Designing a nanobody against Immunity protein 8

A phenylalanine on a loop of Immunity protein 8, from Bacillota, offers its ring to several parts of our starting nanobody at once. A second phenylalanine follows it, and nearby strands and a helix fill out the site.

Target sequence: MVVPVLKATHTFFEPETEDDFCIAVVADIGVLNSDGADQFYFSVISPKAIIKELEDVKVLNGRGYLIVQKFNLDIVRKEINKILEDCIRPTWDEVAKAINRHLNWEYDNIQYETLEEAMARLNKDN

Starting nanobody: DVQLQESGGGLVQAGGSLRLSCAASGSLASFKLAGWWRQAPGKEREFVARITSDGDTELADSVKGRFTISIDSAENTLALQMNRLKPEDTAVYYCFAFRFRFYWGQGTQVTVSS

Predicted complex (target, then binder):
Amino acid sequence: MVVPVLKATHTFFEPETEDDFCIAVVADIGVLNSDGADQFYFSVISPKAIIKELEDVKVLNGRGYLIVQKFNLDIVRKEINKILEDCIRPTWDEVAKAINRHLNWEYDNIQYETLEEAMARLNKDN
Amino acid sequence: DVQLQESGGGLVQAGGSLRLSCAASGSLASFKLAGWWRQAPGKEREFVARITSDGDTELADSVKGRFTISIDSAENTLALQMNRLKPEDTAVYYCFAFRFRFYWGQGTQVTVSS
């Protein structure tokens, strides 16, 4: 079983105000006692900022957000660790896919085709 | 929602220049952060450059002095001017933007030959 460990968190800004913020966060998550980590992206967002986003979009599905009243990295790290406790799988790819249900995995949107997949696409002439 | 599309990639000789553009479906002025990441074959994704809504810029040490990030307000595009390109700059380049969440483009290939 592969056990994910939070290795680092990175933020790009400080909160604009105490109760109205949206902070881009990157978590470096890897395997205990191994070098390297994959990056997982998410927002730490206040209720006021969610209301502002809902003025632009009619629906938020909630994935990729941690909603907090006050920005506190200790709270954020604690929540990430709770997520990771439920993401133990036989392989790293399975672990990363499980984390991706909550946080945006850097490789989730990268598509490549196997030879079999490419042949299926080319043979699908209707 | 913000949809991002990169363009301007291609093949260039070492020492050459290339300009990448990233078009956004919404106003780039509404985001808090935009920038570029790149990924070379077999390597982790690497930060390249970012620009904030205040106009503050940051570039990775490996490209500082060679690359410039900017926003073209008239065309509503994010640009990455890449000068004095090296073979080590070969990668797929992705633009990103952040307002309330991260948005990513599909990437554009840059190949720098010796």

Every structure here is a computed model, and every outcome is a prediction rather than a measurement. Each step makes replacements in the current lead, the best binder so far. Numbering is sequential along each chain, not by an antibody scheme, and CDR1, CDR2 and CDR3 are the nanobody's binding loops.

Step 1. Phe98 in CDR3 lies against target Cys22, Ile23, Ala24 and Ser43. With F98Y, would you expect a stronger or weaker binder? Result: Weaker, by prediction. The model finds no reliable placement for the variant. Perhaps there is little room for an added hydroxyl against these strands.

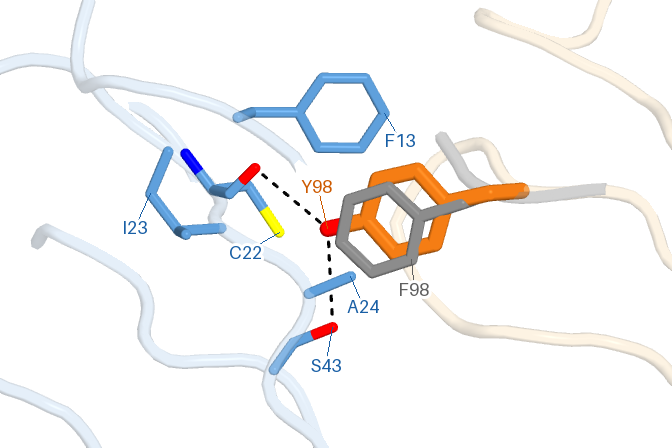
F98Y, with the old side chain gray, the new one orange, and target residues including Cys22, Ala24 and Ser43 blue. Dashes in these pictures mark polar contacts in a single prediction; the text counts only contacts that most of the models share.

Step 2. Phe102 in CDR3 touches target Phe12, Ala24 and Tyr41. How does F102W affect the computed favourability of binding? Result: It goes up, and this becomes the current lead. Trp102 keeps those partners, meets target Phe42 and hydrogen-bonds to its backbone. The indole's larger face and NH donor probably help, though the binder also shifts and rearranges its framework contacts.

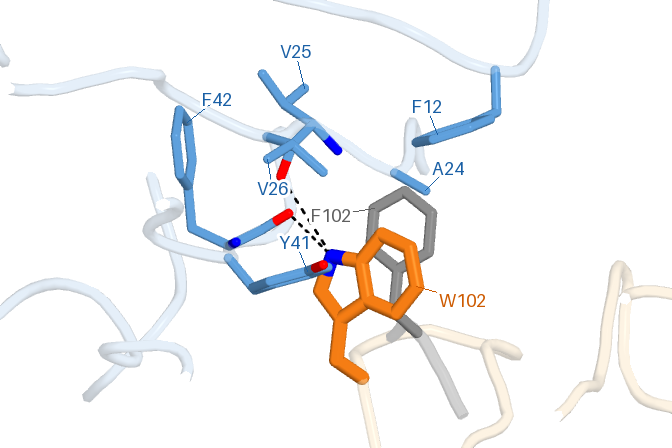
F102W beside target Phe12, Ala24, Tyr41 and Phe42.

Step 3. Leu33 in CDR1 grazes target Phe12 and Phe13. In CDR3, Phe98 covers the target's Cys22 to Ala24 stretch, while Phe100 reaches target Ala49, Lys52 and Glu53. Is L33V/F98H/F100I predicted to bind more strongly or weakly than the current lead? Result: Far more strongly, and all three carry forward. In a shifted pose, Val33 settles against both target phenylalanines, His98 hydrogen-bonds to target Ser43, and Ile100 gains packing and a backbone hydrogen bond with target Tyr65. Smaller side chains may allow closer seating, but the credit cannot be divided.

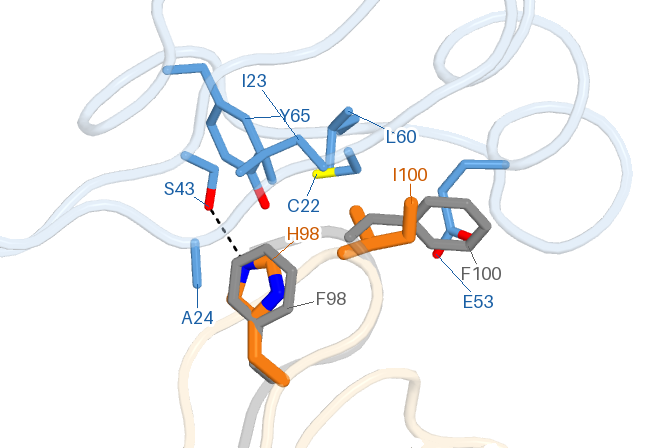
F100I and F98H among target Cys22, Ser43, Glu53 and Tyr65.

Step 4. Thr52 in CDR2 touches target Phe13, while binder His98 and Ile100 engage target Ser43 and Tyr65. Is T52L/H98F/I100L neutral for predicted binding? Result: No, it is very detrimental. No dependable complex emerges. Losing the histidine's hydrogen bond could contribute, although this step cannot separate the three replacements.

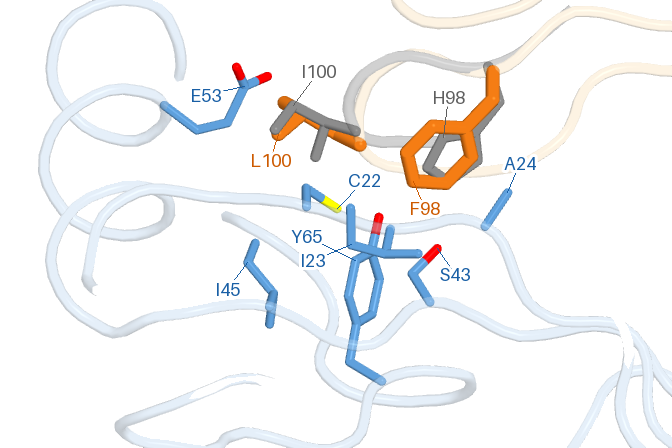
I100L and H98F overlaid on the earlier pose, near target Cys22, Ser43 and Tyr65.

Step 5. Arg101 in CDR3 forms a salt bridge with target Glu53. Is R101E a gain or a loss for modelled binding? Result: Seemingly a wash, so arginine stays. Glu101 only brushes target Tyr65. The bridge looks dispensable, possibly because binder Arg99 also pairs with Glu53.

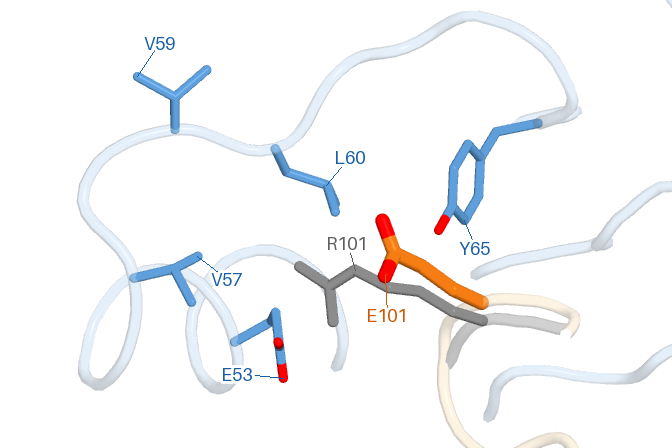
R101E near target Glu53, Leu60 and Tyr65.

Step 6. Arg50 in CDR2 hydrogen-bonds to the backbone of target Phe12, while binder Ile100 and Trp102 cover the target's strands. Would you expect R50Q/I100L/W102K to give a stronger or weaker binder? Result: Far weaker, the model predicts. It cannot place the variant with confidence. A charged lysine in tryptophan's largely nonpolar seat is a plausible cause, but is not isolated.

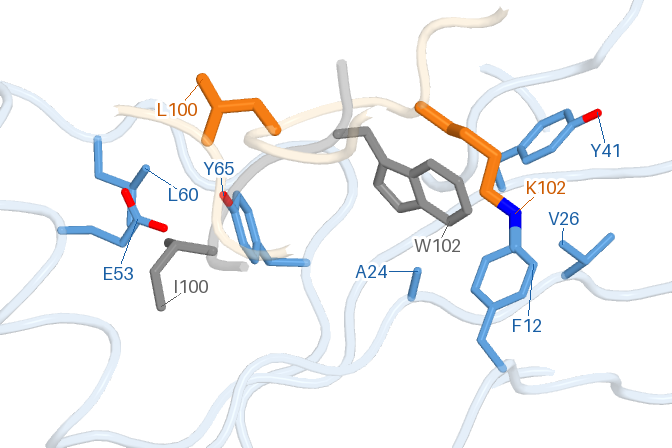
W102K and I100L with target Phe12, Val26, Tyr41 and Tyr65.

Step 7. Phe96 in CDR3 rests on target Phe12. What does F96P do to the computed favourability of binding? Result: It drops sharply. Pro96 makes no lasting contact and the binder moves, gaining contacts near the target's C terminus but parting its Val33 from target Phe12. Both the missing ring and proline's backbone constraint may matter.

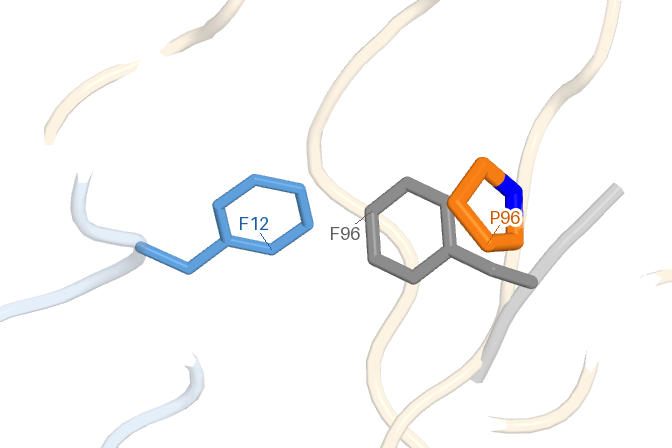
F96P beside target Phe12.

Step 8. Lys32 in CDR1 touches target Phe13 and pairs with Glu16; binder Arg50 and Ile100 lie against target Phe12 and Tyr65, respectively. Is K32Y/R50M/I100Y a stronger or weaker predicted binder than the current lead? Result: Far weaker. Tyr32 keeps the packing without the salt bridge, Met50 scarcely reaches Phe12, and Tyr100 stops packing against Tyr65. The lost polar links to the target loop may explain part of the decline.

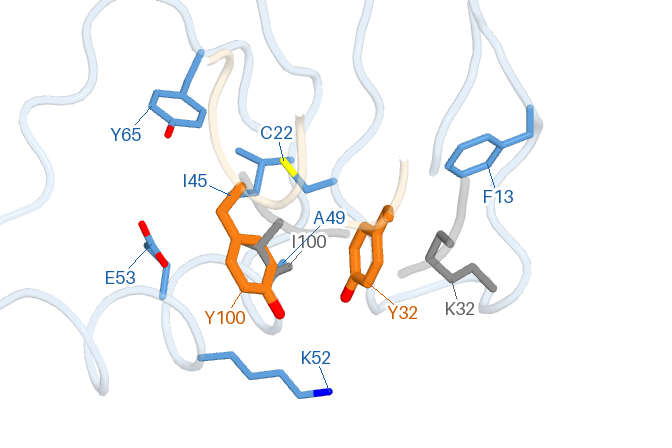
I100Y and K32Y with target Phe13, Cys22, Glu53 and Tyr65.

Step 9. Binder Arg50 bonds to the backbone of target Phe12, and binder Arg99 and Arg101 both pair with target Glu53. Is R50H/R99P/R101K neutral for modelled binding? Result: No, it is very harmful. His50 still touches Phe12, but the hydrogen bond and salt bridges vanish as the pose changes. Those losses probably add up, and proline may also distort CDR3.

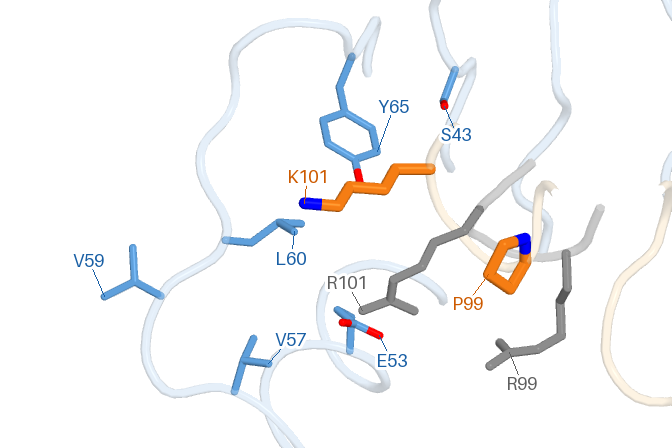
R101K and R99P near target Ser43, Glu53 and Tyr65.

Step 10. Binder Thr52 meets target Phe13, while binder His98 and Trp102 hydrogen-bond to target Ser43 and Phe42. Would you call T52L/H98Y/W102F a gain or a loss for predicted binding? Result: Seemingly a large loss. The variant has no convincing docked position. Undoing step 2 while enlarging position 98 is a likely explanation.

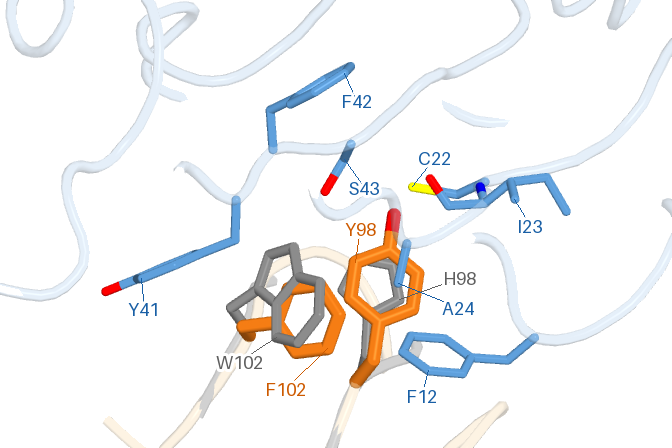
W102F and H98Y overlaid on the earlier pose, near target Ala24, Phe42 and Ser43.

Step 11. Binder Lys32, Arg99 and Arg101 supply the salt bridges to target Glu16 and Glu53. With K32S/R99S/R101G, would you expect a stronger or weaker binder? Result: Far weaker in the model. The small new residues only skim the target, and the binder repositions. Set beside step 5, this suggests that one bridge can be spared, but perhaps not all together.

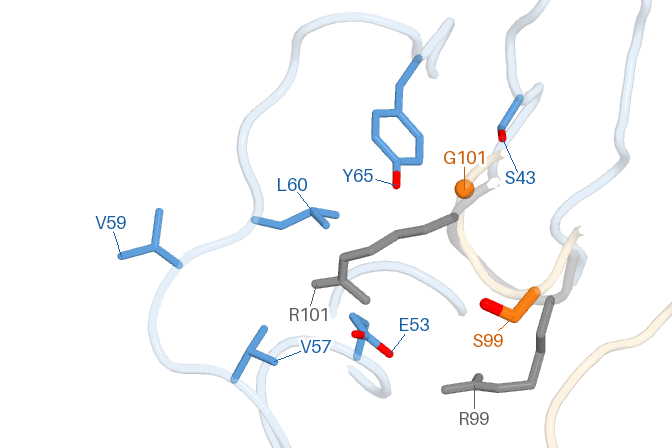
R101G and R99S near target Ser43, Glu53 and Tyr65.

Step 12. Val33 in CDR1 nestles against target Phe12 and Phe13. How does the computed favourability of binding respond to V33S? Result: It falls steeply. The modelled arrangement becomes uncertain. Small, polar serine is presumably a poor partner for two aromatic rings.

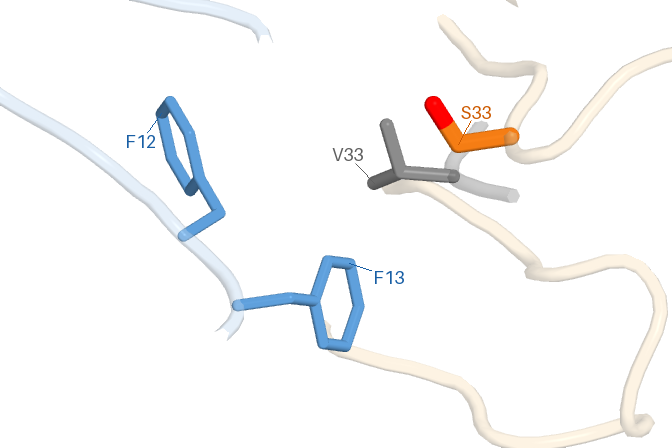
V33S beside target Phe12 and Phe13.

Step 13. His98 in CDR3 sits on target Cys22 and Ala24 and bonds to Ser43. Is H98Y alone predicted to bind more strongly or weakly than the current lead? Result: Far more weakly. As in step 1, tyrosine leaves no trustworthy pose. It now trails both phenylalanine and histidine, consistent with a cramped site.

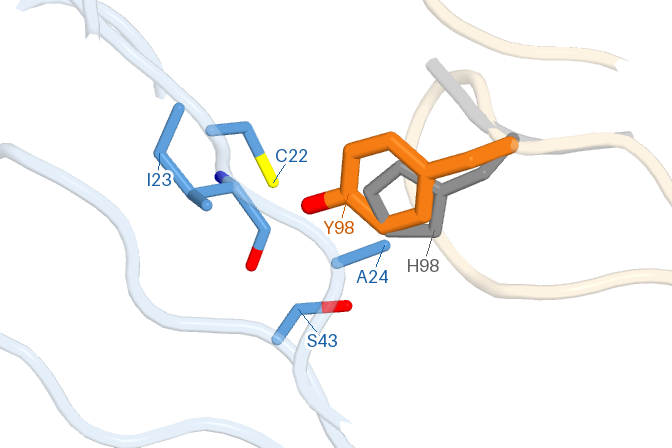
H98Y overlaid on the earlier pose, near target Cys22, Ala24 and Ser43.

Step 14. Thr52 in CDR2 leans on target Phe13. Is T52L alone neutral for predicted binding? Result: No, it is beneficial, and it joins the current lead. Leu52 touches the same ring, probably offering it more nonpolar surface. The losses in steps 4 and 10 therefore seem to stem from the accompanying replacements.

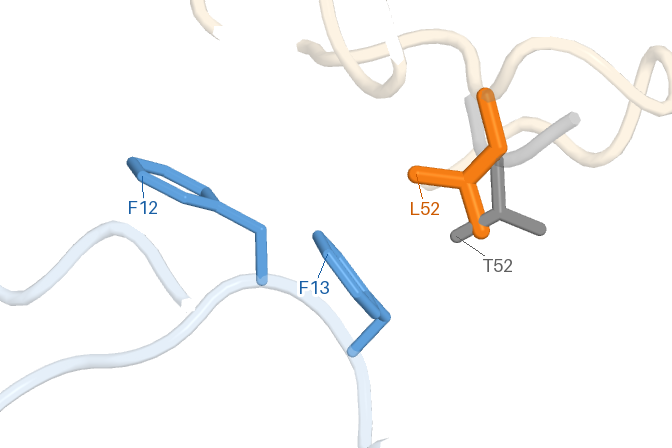
T52L beside target Phe12 and Phe13.

Step 15. In CDR3, Arg99 pairs with target Glu53, Ile100 meets target Tyr65, and Trp102 spreads across the target's strands. Is R99V/I100V/W102H a gain or a loss for modelled binding? Result: Seemingly a heavy loss. No credible complex is found. Removing a charge while shrinking two packing residues may leave too little grip.

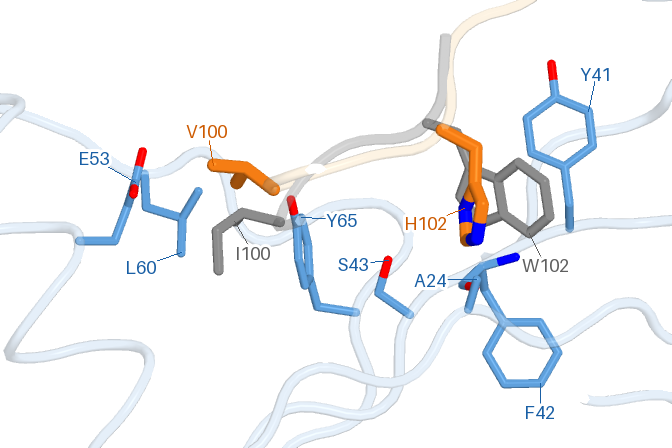
W102H and I100V overlaid on the earlier pose, near target Tyr41, Phe42 and Tyr65.

Step 16. Glu58 in CDR2 has no persistent target contact. Would you expect E58A to make a stronger or weaker binder? Result: Neither; predicted binding is comparable, and glutamate stays. Ala58 also finds no partner, which probably explains the indifference.

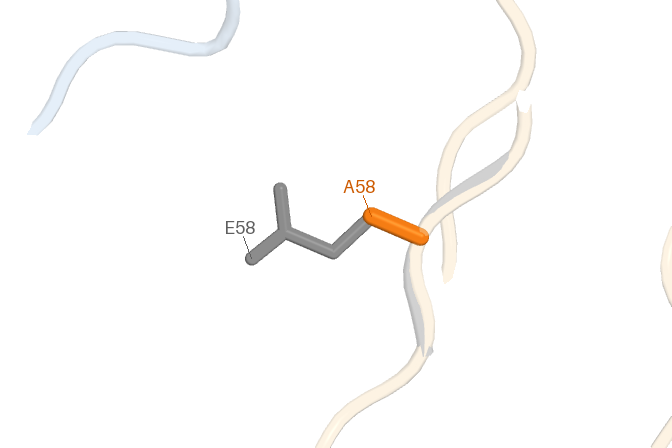
E58A, with the earlier binder overlaid on the new pose and no target residue close enough to draw.

Step 17. Binder Val33 contacts both target Phe12 and Phe13. How does V33P affect the computed favourability of binding? Result: It goes far down. Pro33 retains only Phe12, and the displaced binder loses framework contacts, including Trp37 against that same ring. Proline may reshape CDR1, so being nonpolar appears insufficient here.

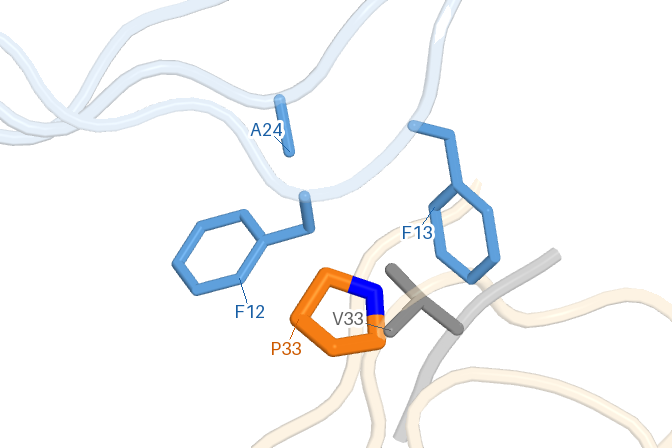
V33P with target Phe12, Phe13 and Ala24.

Step 18. Ala29 in CDR1 makes no regular contact with the target. Is A29S a stronger or weaker predicted binder than the current lead? Result: Neither, about on par, so alanine remains. Ser29 is equally unengaged, and its hydroxyl apparently adds nothing.

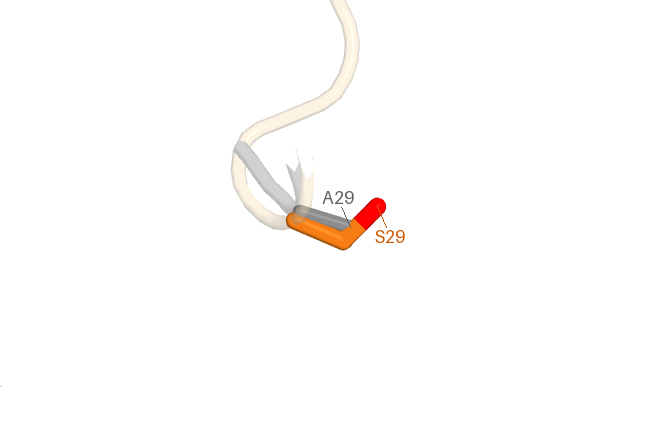
A29S, with no target residue close enough to draw.

Step 19. Binder Lys32 and Arg101 pair with target Glu16 and Glu53, while binder Ile100 fits among target Cys22, Ile45 and Tyr65. Is K32R/I100Y/R101W neutral for modelled binding? Result: No, it is highly detrimental. The placement is too uncertain for contacts to explain why. Adjacent bulky rings might crowd CDR3, though neither is tested alone.

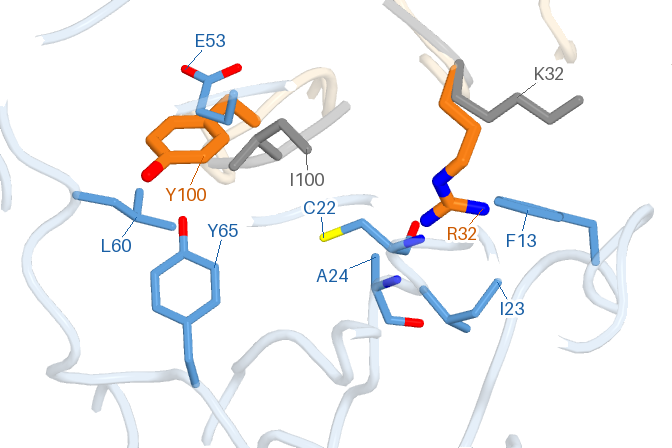
I100Y and K32R overlaid on the earlier pose, near target Phe13, Glu53 and Tyr65.

The best design overall carries L33V/T52L/F98H/F100I/F102W, from steps 2, 3 and 14. It is predicted to bind far better than the start, with a confidently modelled interface.

Final sequence: DVQLQESGGGLVQAGGSLRLSCAASGSLASFKVAGWWRQAPGKEREFVARILSDGDTELADSVKGRFTISIDSAENTLALQMNRLKPEDTAVYYCFAHRIRWYWGQGTQVTVSS

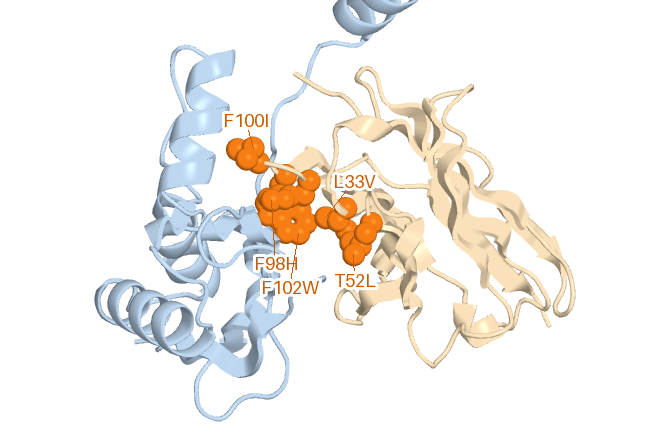
The final complex, with the target pale blue, the binder pale orange, and side chains that differ from the start as orange spheres.

So what does this target want? The predictions favour a nonpolar collar around its Phe12 and Phe13. Single replacements support valine at binder position 33, leucine at 52 and phenylalanine at 96, while binder Arg50 adds a hydrogen bond to the loop's backbone.

Across the target's strands, they favour packing combined with hydrogen bonds: binder Trp102 reaching the backbone of target Phe42, compact His98 at target Ser43, and Ile100 against target Tyr65, although that isoleucine is only ever tested in combination. Positive side chains at binder positions 32 and 99 complement target Glu16 and Glu53, again without individual tests. Positions 29, 58 and 101 each tolerate the one replacement tried alone.

The models argue against tyrosine at binder position 98, serine or proline at 33, and proline at 96. They also disfavour combinations that give up Trp102 or strip several salt bridges at once.